Binder Design Notes: An Antibody Fv Against a CdiI Immunity Protein

One arginine stands out on this target's surface: a positively charged side chain that sits among several heavy-chain residues of the starting antibody at once. The target is a CdiI immunity protein domain-containing protein from Arthrobacter, and the sequence used may be one domain of it. Proteins of this family protect bacteria from the toxins of contact-dependent inhibition. The binder is an antibody Fv, a heavy and a light variable domain, whose CDR loops (H1 to H3, L1 to L3) face the target.

Target sequence: MSVEWDAQQRDVVELVHSDGFQPWEVWVEYIAVAGNASEKAVADYIFGRGDLPQLERDLLDEGLKSLVEKEWDDQLPRFFQHVTRTNTGLEDR

Starting antibody, heavy then light: VH: QVQLVQSGAELKKPGSSVKVSCKASGYTSEYDIINWVKQAPGQGLEWIGRIDGEGVYIHYNQDFKDKATLTVDKSTNTAYMELSSLRSEDTAVYYCARIEFRILYDWGQGTLVTVSS VL: DIQMTQSPSTLSASVGDRVTITCKASENINRWLSWYQQKPGKAPKLLIYGASNLQTGVPSRFSGSGSGTDFTLTISSLQPDDFATYYCGQGRGTSTTFGQGTKVEVK

Residues are numbered sequentially along each chain, not by an antibody scheme. The arginine is target R49. In the starting model, heavy E30, D52 and E54 paired with its charge, and heavy Y31 lay against it. Nearby were target F47, H17 and W5. Farther along, heavy R102 paired with target D19 and E71, while the light chain lay near target W72 and D74. All structures and outcomes here are computed, not measured, so real binding may differ from what is described.

Each round made two mutations together on the baseline, the best design so far. A variant that outranked the baseline replaced it.

Round 1. The mutations were heavy Y31I in CDR-H1 and heavy I99L in CDR-H3. Y31 touched target P23, A43, F47 and R49 and hydrogen-bonded to D44, while I99 had no lasting contact. The pair was predicted to bind worse than the baseline, which stayed in place. Neither new side chain could be placed reliably. Isoleucine is greasy but has no aromatic ring, and losing that ring beside F47 and R49 may have been part of the cost.

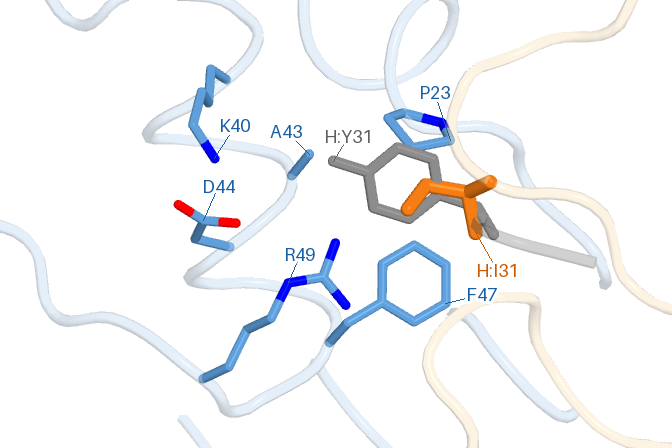
Close-up of heavy Y31I, with the old side chain in gray, the new one in orange and target residues P23, K40, A43, D44, F47 and R49 in blue. These views use one predicted model apiece and draw its polar contacts as dashes; the description keeps to bonds found in a majority of the models.

Round 2. Heavy G55L in CDR-H2 was combined with light R92K in CDR-L3. G55 had no lasting contact with the target, and light R92 lay against target W72. The calculation disfavored the pair, so the baseline was unchanged. The new leucine and lysine had no reliable placement either. Leucine adds bulk where glycine had no side chain at all, which is one possible reason, but the two effects cannot be separated.

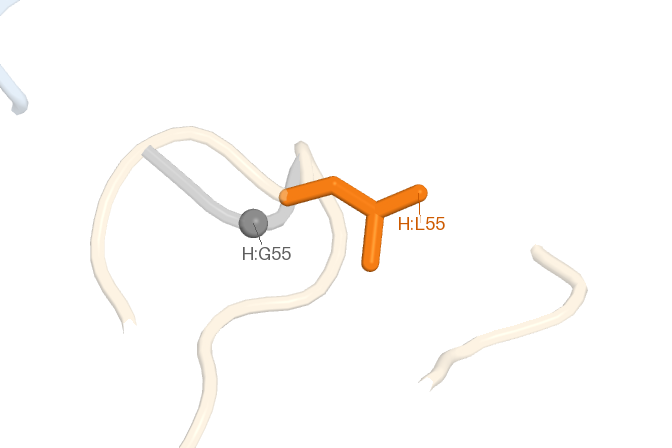
Close-up of heavy G55L, where no target residue is close enough to be drawn.

Round 3. Two neighbors in CDR-H3 changed: heavy I99N and heavy E100S. I99 still had no steady partner, whereas E100 touched target H82 and hydrogen-bonded to it. Predicted binding was weaker, and the baseline was kept. The model gave no trustworthy position for either new residue. Serine is shorter than glutamate and carries no charge, so a weakened link to this part of the target is a plausible inference.

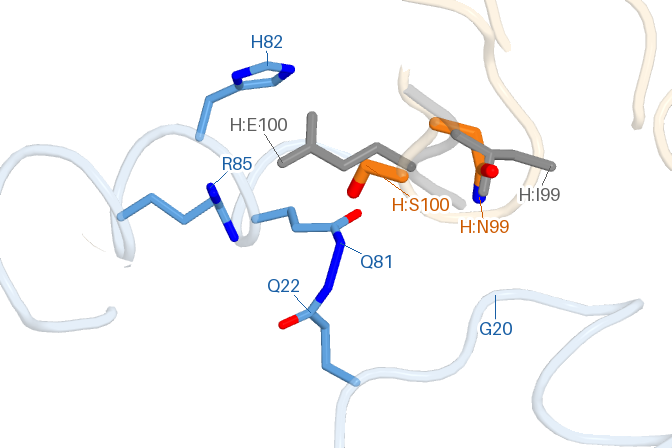
Close-up of heavy I99N and heavy E100S, laid onto the earlier design's pose, with target residues G20, Q22, Q81, H82 and R85.

Round 4. In CDR-H1, heavy S29V was paired with heavy I33N. S29 had no settled contact, and I33 rested on target H17 and F47. Together the mutations were predicted to be harmful, leaving the baseline as it was. Their new contacts could not be modelled with confidence. Asparagine is polar, and it probably suited the space beside F47 less well than greasy isoleucine did.

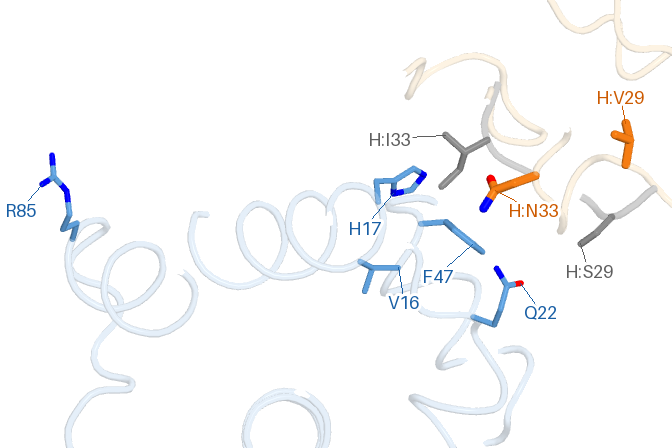
Close-up of heavy S29V and heavy I33N, with target residues V16, H17, Q22, F47 and R85.

Round 5. Both mutations fell in CDR-H2: heavy E54F and heavy V56T. E54 touched target R49 and formed a salt bridge with it, and V56 touched target W5 and G48. The pair was favored by the calculation and became the new baseline. F54 now lay against target F47 and R49, while T56 kept W5 but not G48. The whole pose shifted. Heavy E30 and D52 lost their salt bridges with R49, E30 also lost a backbone hydrogen bond to it, and heavy S29 and D32 gained hydrogen bonds to target Q22. Heavy Y27 came to rest on target N87. An aromatic ring beside F47 may have more than repaid the lost charge pairs.

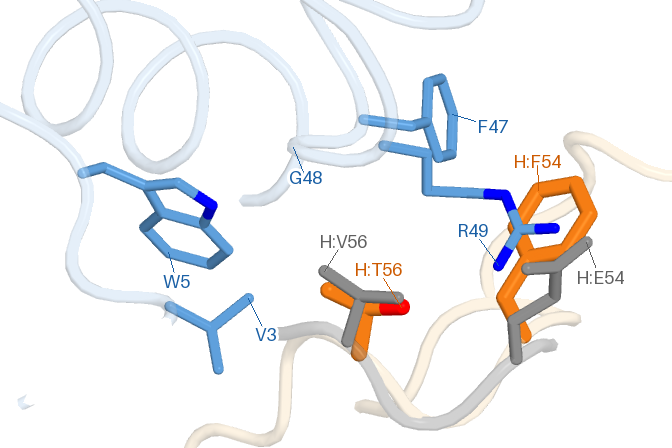
Close-up of heavy E54F and heavy V56T, with target residues V3, W5, F47, G48 and R49.

Round 6. Heavy F101R in CDR-H3 came with light R31K in CDR-L1. F101 touched target F21, E25, E71, L76, F79 and F80, and its backbone hydrogen-bonded to the backbone of D19. Light R31 paired with target D74. The variant was predicted to bind better than the baseline and replaced it. R101 kept the backbone bond to D19 and formed a salt bridge with E25, while light K31 had no lasting contact. Elsewhere, heavy Y57 gained a hydrogen bond to target E14, but heavy Y105 lost F80 and light N53 lost P77. The opposite charges of R101 and E25 offer a likely reason, though the two mutations were never separated.

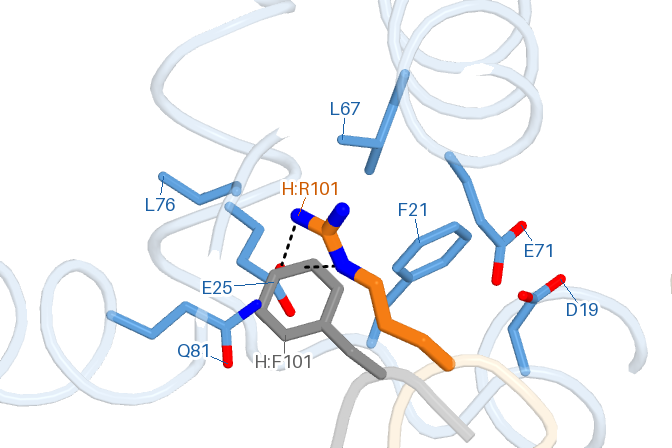
Close-up of heavy F101R, with target residues D19, F21, E25, L67, E71, L76 and Q81.

Round 7. Heavy D52N and heavy F54E, both in CDR-H2, were introduced together. D52 hydrogen-bonded to target H17 and touched H17 and F47, and F54 lay on F47 and R49. The second mutation restored the starting glutamate. Predicted binding was much weaker, and the baseline stood. N52 kept all of D52's contacts, but E54 had only a marginal contact with R49. The pose shifted, heavy I33 lost F47, and heavy T56 exchanged W5 for a hydrogen bond to the backbone of F47. Losing the aromatic ring at position 54 probably contributed, but D52N could have too.

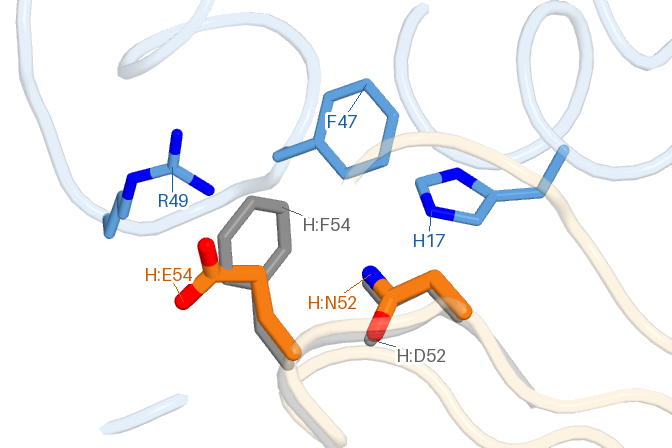
Close-up of heavy D52N and heavy F54E, with target residues H17, F47 and R49.

Round 8. Heavy Y31N in CDR-H1 was joined by heavy T56V in CDR-H2, which brought back the starting valine. Y31 touched target P23, A43 and F47, and T56 touched W5. The calculation disfavored this variant, and the baseline did not change. N31 kept P23 and F47 and gained a hydrogen bond to R49, while V56 reached W5, G48 and R49. Even so, heavy S29 and D32 lost their hydrogen bonds to Q22, and heavy D52 lost F47. As with isoleucine in round 1, position 31 had lost its aromatic ring, which may matter more than the bond gained.

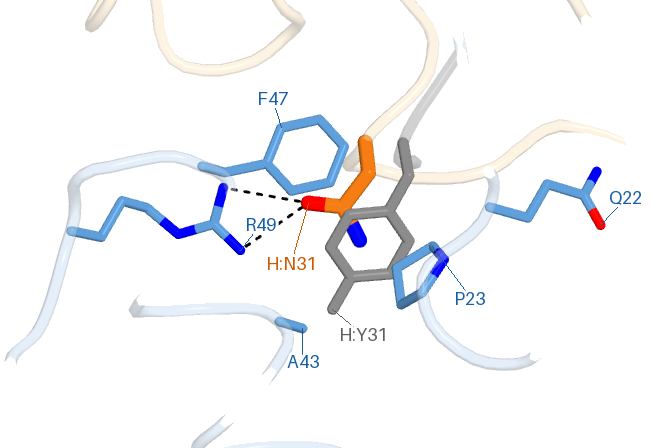
Close-up of heavy Y31N, with target residues Q22, P23, A43, F47 and R49.

Round 9. Heavy Y27N in CDR-H1 was tested with light G93S in CDR-L3. Y27 lay against target T86, and light G93 only grazed S18. The two together were predicted to be helpful, and the variant became the baseline. N27 had only a fleeting contact with target R93, and light S93 had none that lasted. The gains were in CDR-H3: E100 met target F79, R101 hydrogen-bonded to the backbone of P77, and Y105 regained F80. These may account for the improvement, but the contacts do not show how the mutations produced them.

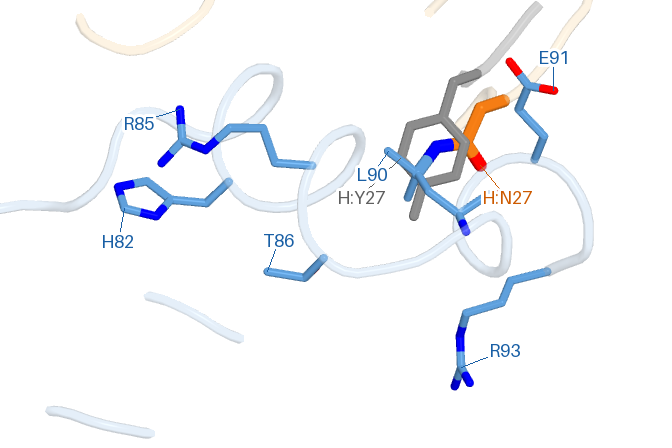
Close-up of heavy Y27N, with target residues H82, R85, T86, L90, E91 and R93.

Round 10. Heavy E30L in CDR-H1 was combined with light T94K in CDR-L3. By this stage E30 had no steady contact, and light T94 touched target E14. The pair was predicted to bind worse, so the baseline remained. L30 formed a hydrogen bond to target E91 through its backbone, and light K94 made a salt bridge with E14. Heavy R101 gained F21 and E71 but lost its bond to the P77 backbone, S29 lost Q22, and E100 lost F79. The new charge pair evidently did not make up for the rest, and the contacts do not say which mutation cost more.

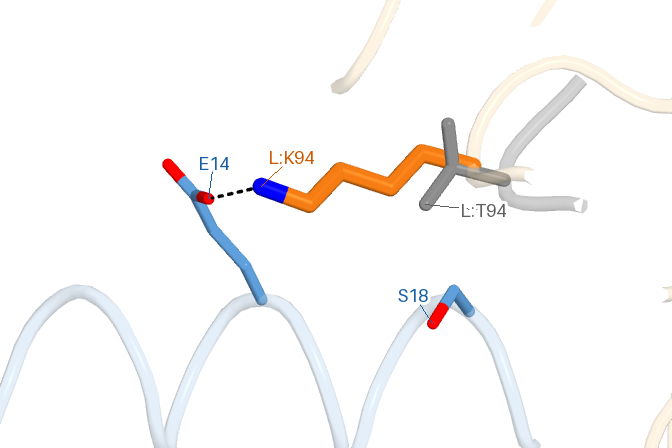
Close-up of light T94K, with target residues E14 and S18.

Round 11. Two heavy-chain tyrosines were replaced: Y57R in CDR-H2 and Y105L in CDR-H3. Y57 touched target V13, E14 and H17 and hydrogen-bonded to E14, and Y105 rested on F80. Predicted binding was far weaker, and the baseline held. Neither replacement had a dependable position. Both mutations removed an aromatic ring, which probably hurt, although the share due to each is unknown.

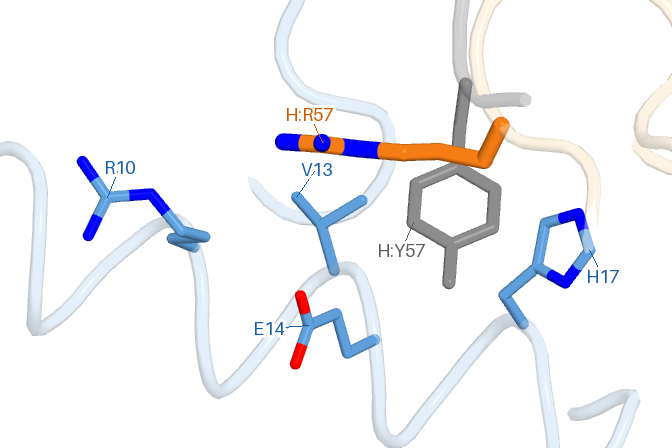
Close-up of heavy Y57R, with target residues R10, V13, E14 and H17.

Round 12. Heavy E30L returned, now with heavy G53L in CDR-H2. Neither original residue had a steady contact with the target. The calculation disfavored the pair, and the baseline was retained. The leucines found no lasting partners. The pose shifted, S29 and D32 lost their hydrogen bonds to Q22, and F54 lost F47, while T56 gained G48 and R101 gained F21. Greasy side chains with nothing on the target to cover probably offered little in return for this disturbance.

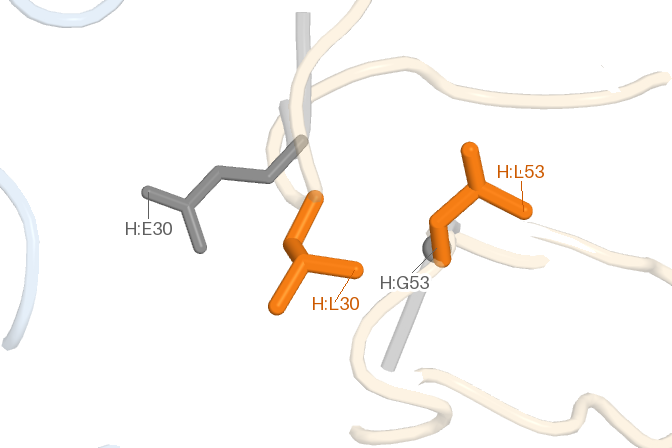
Close-up of heavy E30L and heavy G53L, where no target residue is close enough to be drawn.

Round 13. Heavy D52N appeared again, this time with heavy E100V in CDR-H3. D52 bonded to target H17 and touched F47, and E100 lay against F79. Together they were predicted to be harmful, and the baseline was unchanged. N52 preserved the old contacts, and V100 touched both F79 and F80. R101 gained F21 and a backbone bond to G20, but S29 and D32 lost Q22, and T56 traded W5 for the backbone of F47. Each mutation removed a negative charge, a possible reason that the local contacts alone would not reveal.

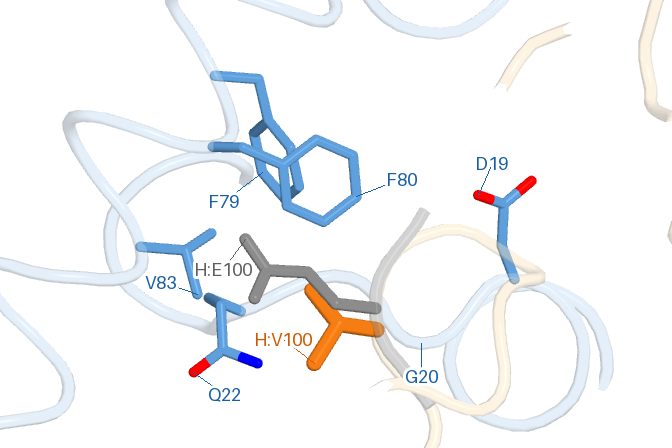
Close-up of heavy E100V, with target residues D19, G20, Q22, F79, F80 and V83.

Round 14. Heavy D52N was next combined with light T94K. D52 had the same contacts with H17 and F47, and light T94 touched E14. Predicted binding was again weaker than the baseline, which was kept. N52 matched D52's contacts, and light K94 touched E14 without forming a salt bridge. The pose shifted: T56 again left W5 for the F47 backbone, E100 lost F79, and R101 lost L76. Those scattered losses may explain the result, but not which mutation caused it.

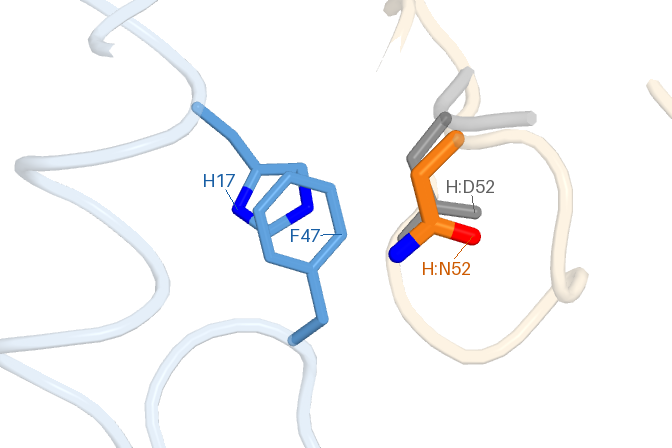
Close-up of heavy D52N, with target residues H17 and F47.

Round 15. Heavy G53L was paired with light T94K. G53 had no steady contact, and light T94 touched E14. The variant was predicted to bind worse, and the baseline stayed. L53 again found no partner, although light K94 did form a salt bridge with E14. T56 gained G48 and R101 gained F21, but D32 lost Q22, E100 lost F79 and R101 lost L76. An unpartnered leucine may again have been a burden.

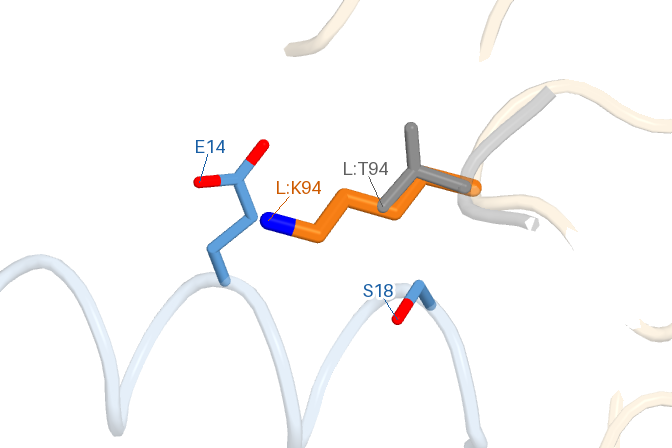
Close-up of light T94K, with target residues E14 and S18.

Round 16. In CDR-H3, heavy I99R was combined with heavy R101Y. I99 lightly brushed target H17, S18, D19 and G20. R101 paired with E25, touched L76, hydrogen-bonded to the backbone of P77 and shared a backbone bond with D19. The calculation strongly disfavored the pair, so the baseline was not replaced. Neither new side chain was placed reliably. Tyrosine has no positive charge to offer E25, a likely part of the loss, though I99R may have added to it.

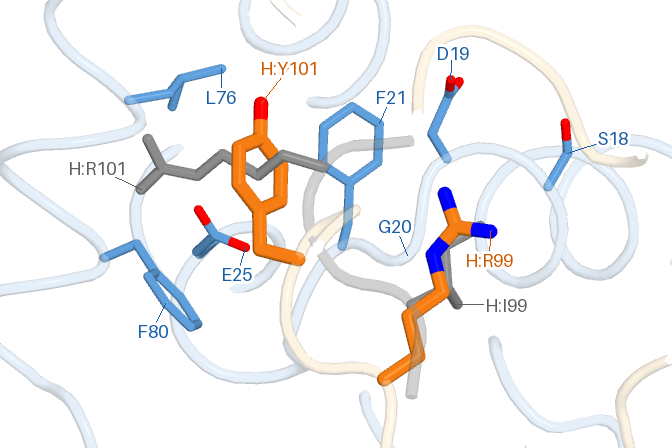
Close-up of heavy I99R and heavy R101Y, with target residues S18, D19, G20, F21, E25, L76 and F80.

The overall best was the round 9 variant, predicted to bind far better than the starting antibody. It carried heavy Y27N, E54F, V56T and F101R, and light R31K and G93S. Confidence in its modelled interface was moderate.

Final antibody, heavy then light: VH: QVQLVQSGAELKKPGSSVKVSCKASGNTSEYDIINWVKQAPGQGLEWIGRIDGFGTYIHYNQDFKDKATLTVDKSTNTAYMELSSLRSEDTAVYYCARIERRILYDWGQGTLVTVSS VL: DIQMTQSPSTLSASVGDRVTITCKASENINKWLSWYQQKPGKAPKLLIYGASNLQTGVPSRFSGSGSGTDFTLTISSLQPDDFATYYCGQGRSTSTTFGQGTKVEVK

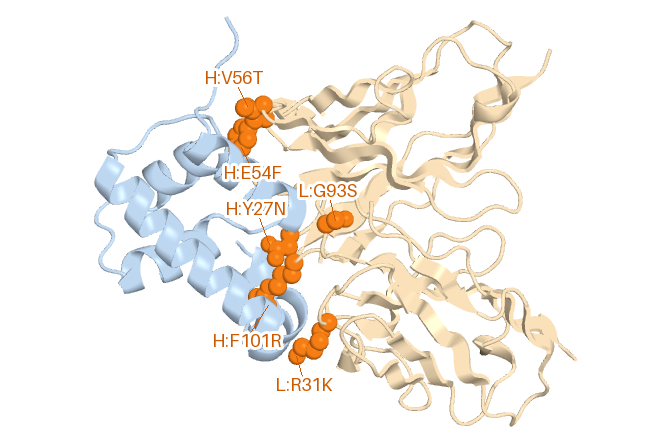
The whole final complex, with the target in pale blue, the binder in pale orange and the side chains that differ from the start as orange spheres.

What does this target want from a binder? Around F47, H17 and R49, the predictions favored aromatic residues at heavy 31 and 54 and a greasy one at heavy 33. They also favored threonine over valine at heavy 56, near W5. Heavy 52 was best left as aspartate: asparagine kept its contacts yet was in a weaker variant all three times. Tyrosine was favored at heavy 57, near V13, E14 and H17, and at heavy 105, near F80.

In CDR-H3, the predictions favored arginine at 101, facing E25, and glutamate at 100. Isoleucine at 99 outlasted three replacements. Heavy R102, paired with D19 and E71, was never tested but looks worth keeping. On the light chain, arginine at 92 suited W72, and threonine at 94 was preferred to lysine, even though lysine could pair with E14.

The main things to avoid were leucine at heavy 30, 53 or 55, where it gained no side-chain partner that the model could show, and the loss of aromatic rings from the center of the site. A new salt bridge was no guarantee of better predicted binding. Every round changed two residues, so these lessons describe positions seen in combination, not proven single effects.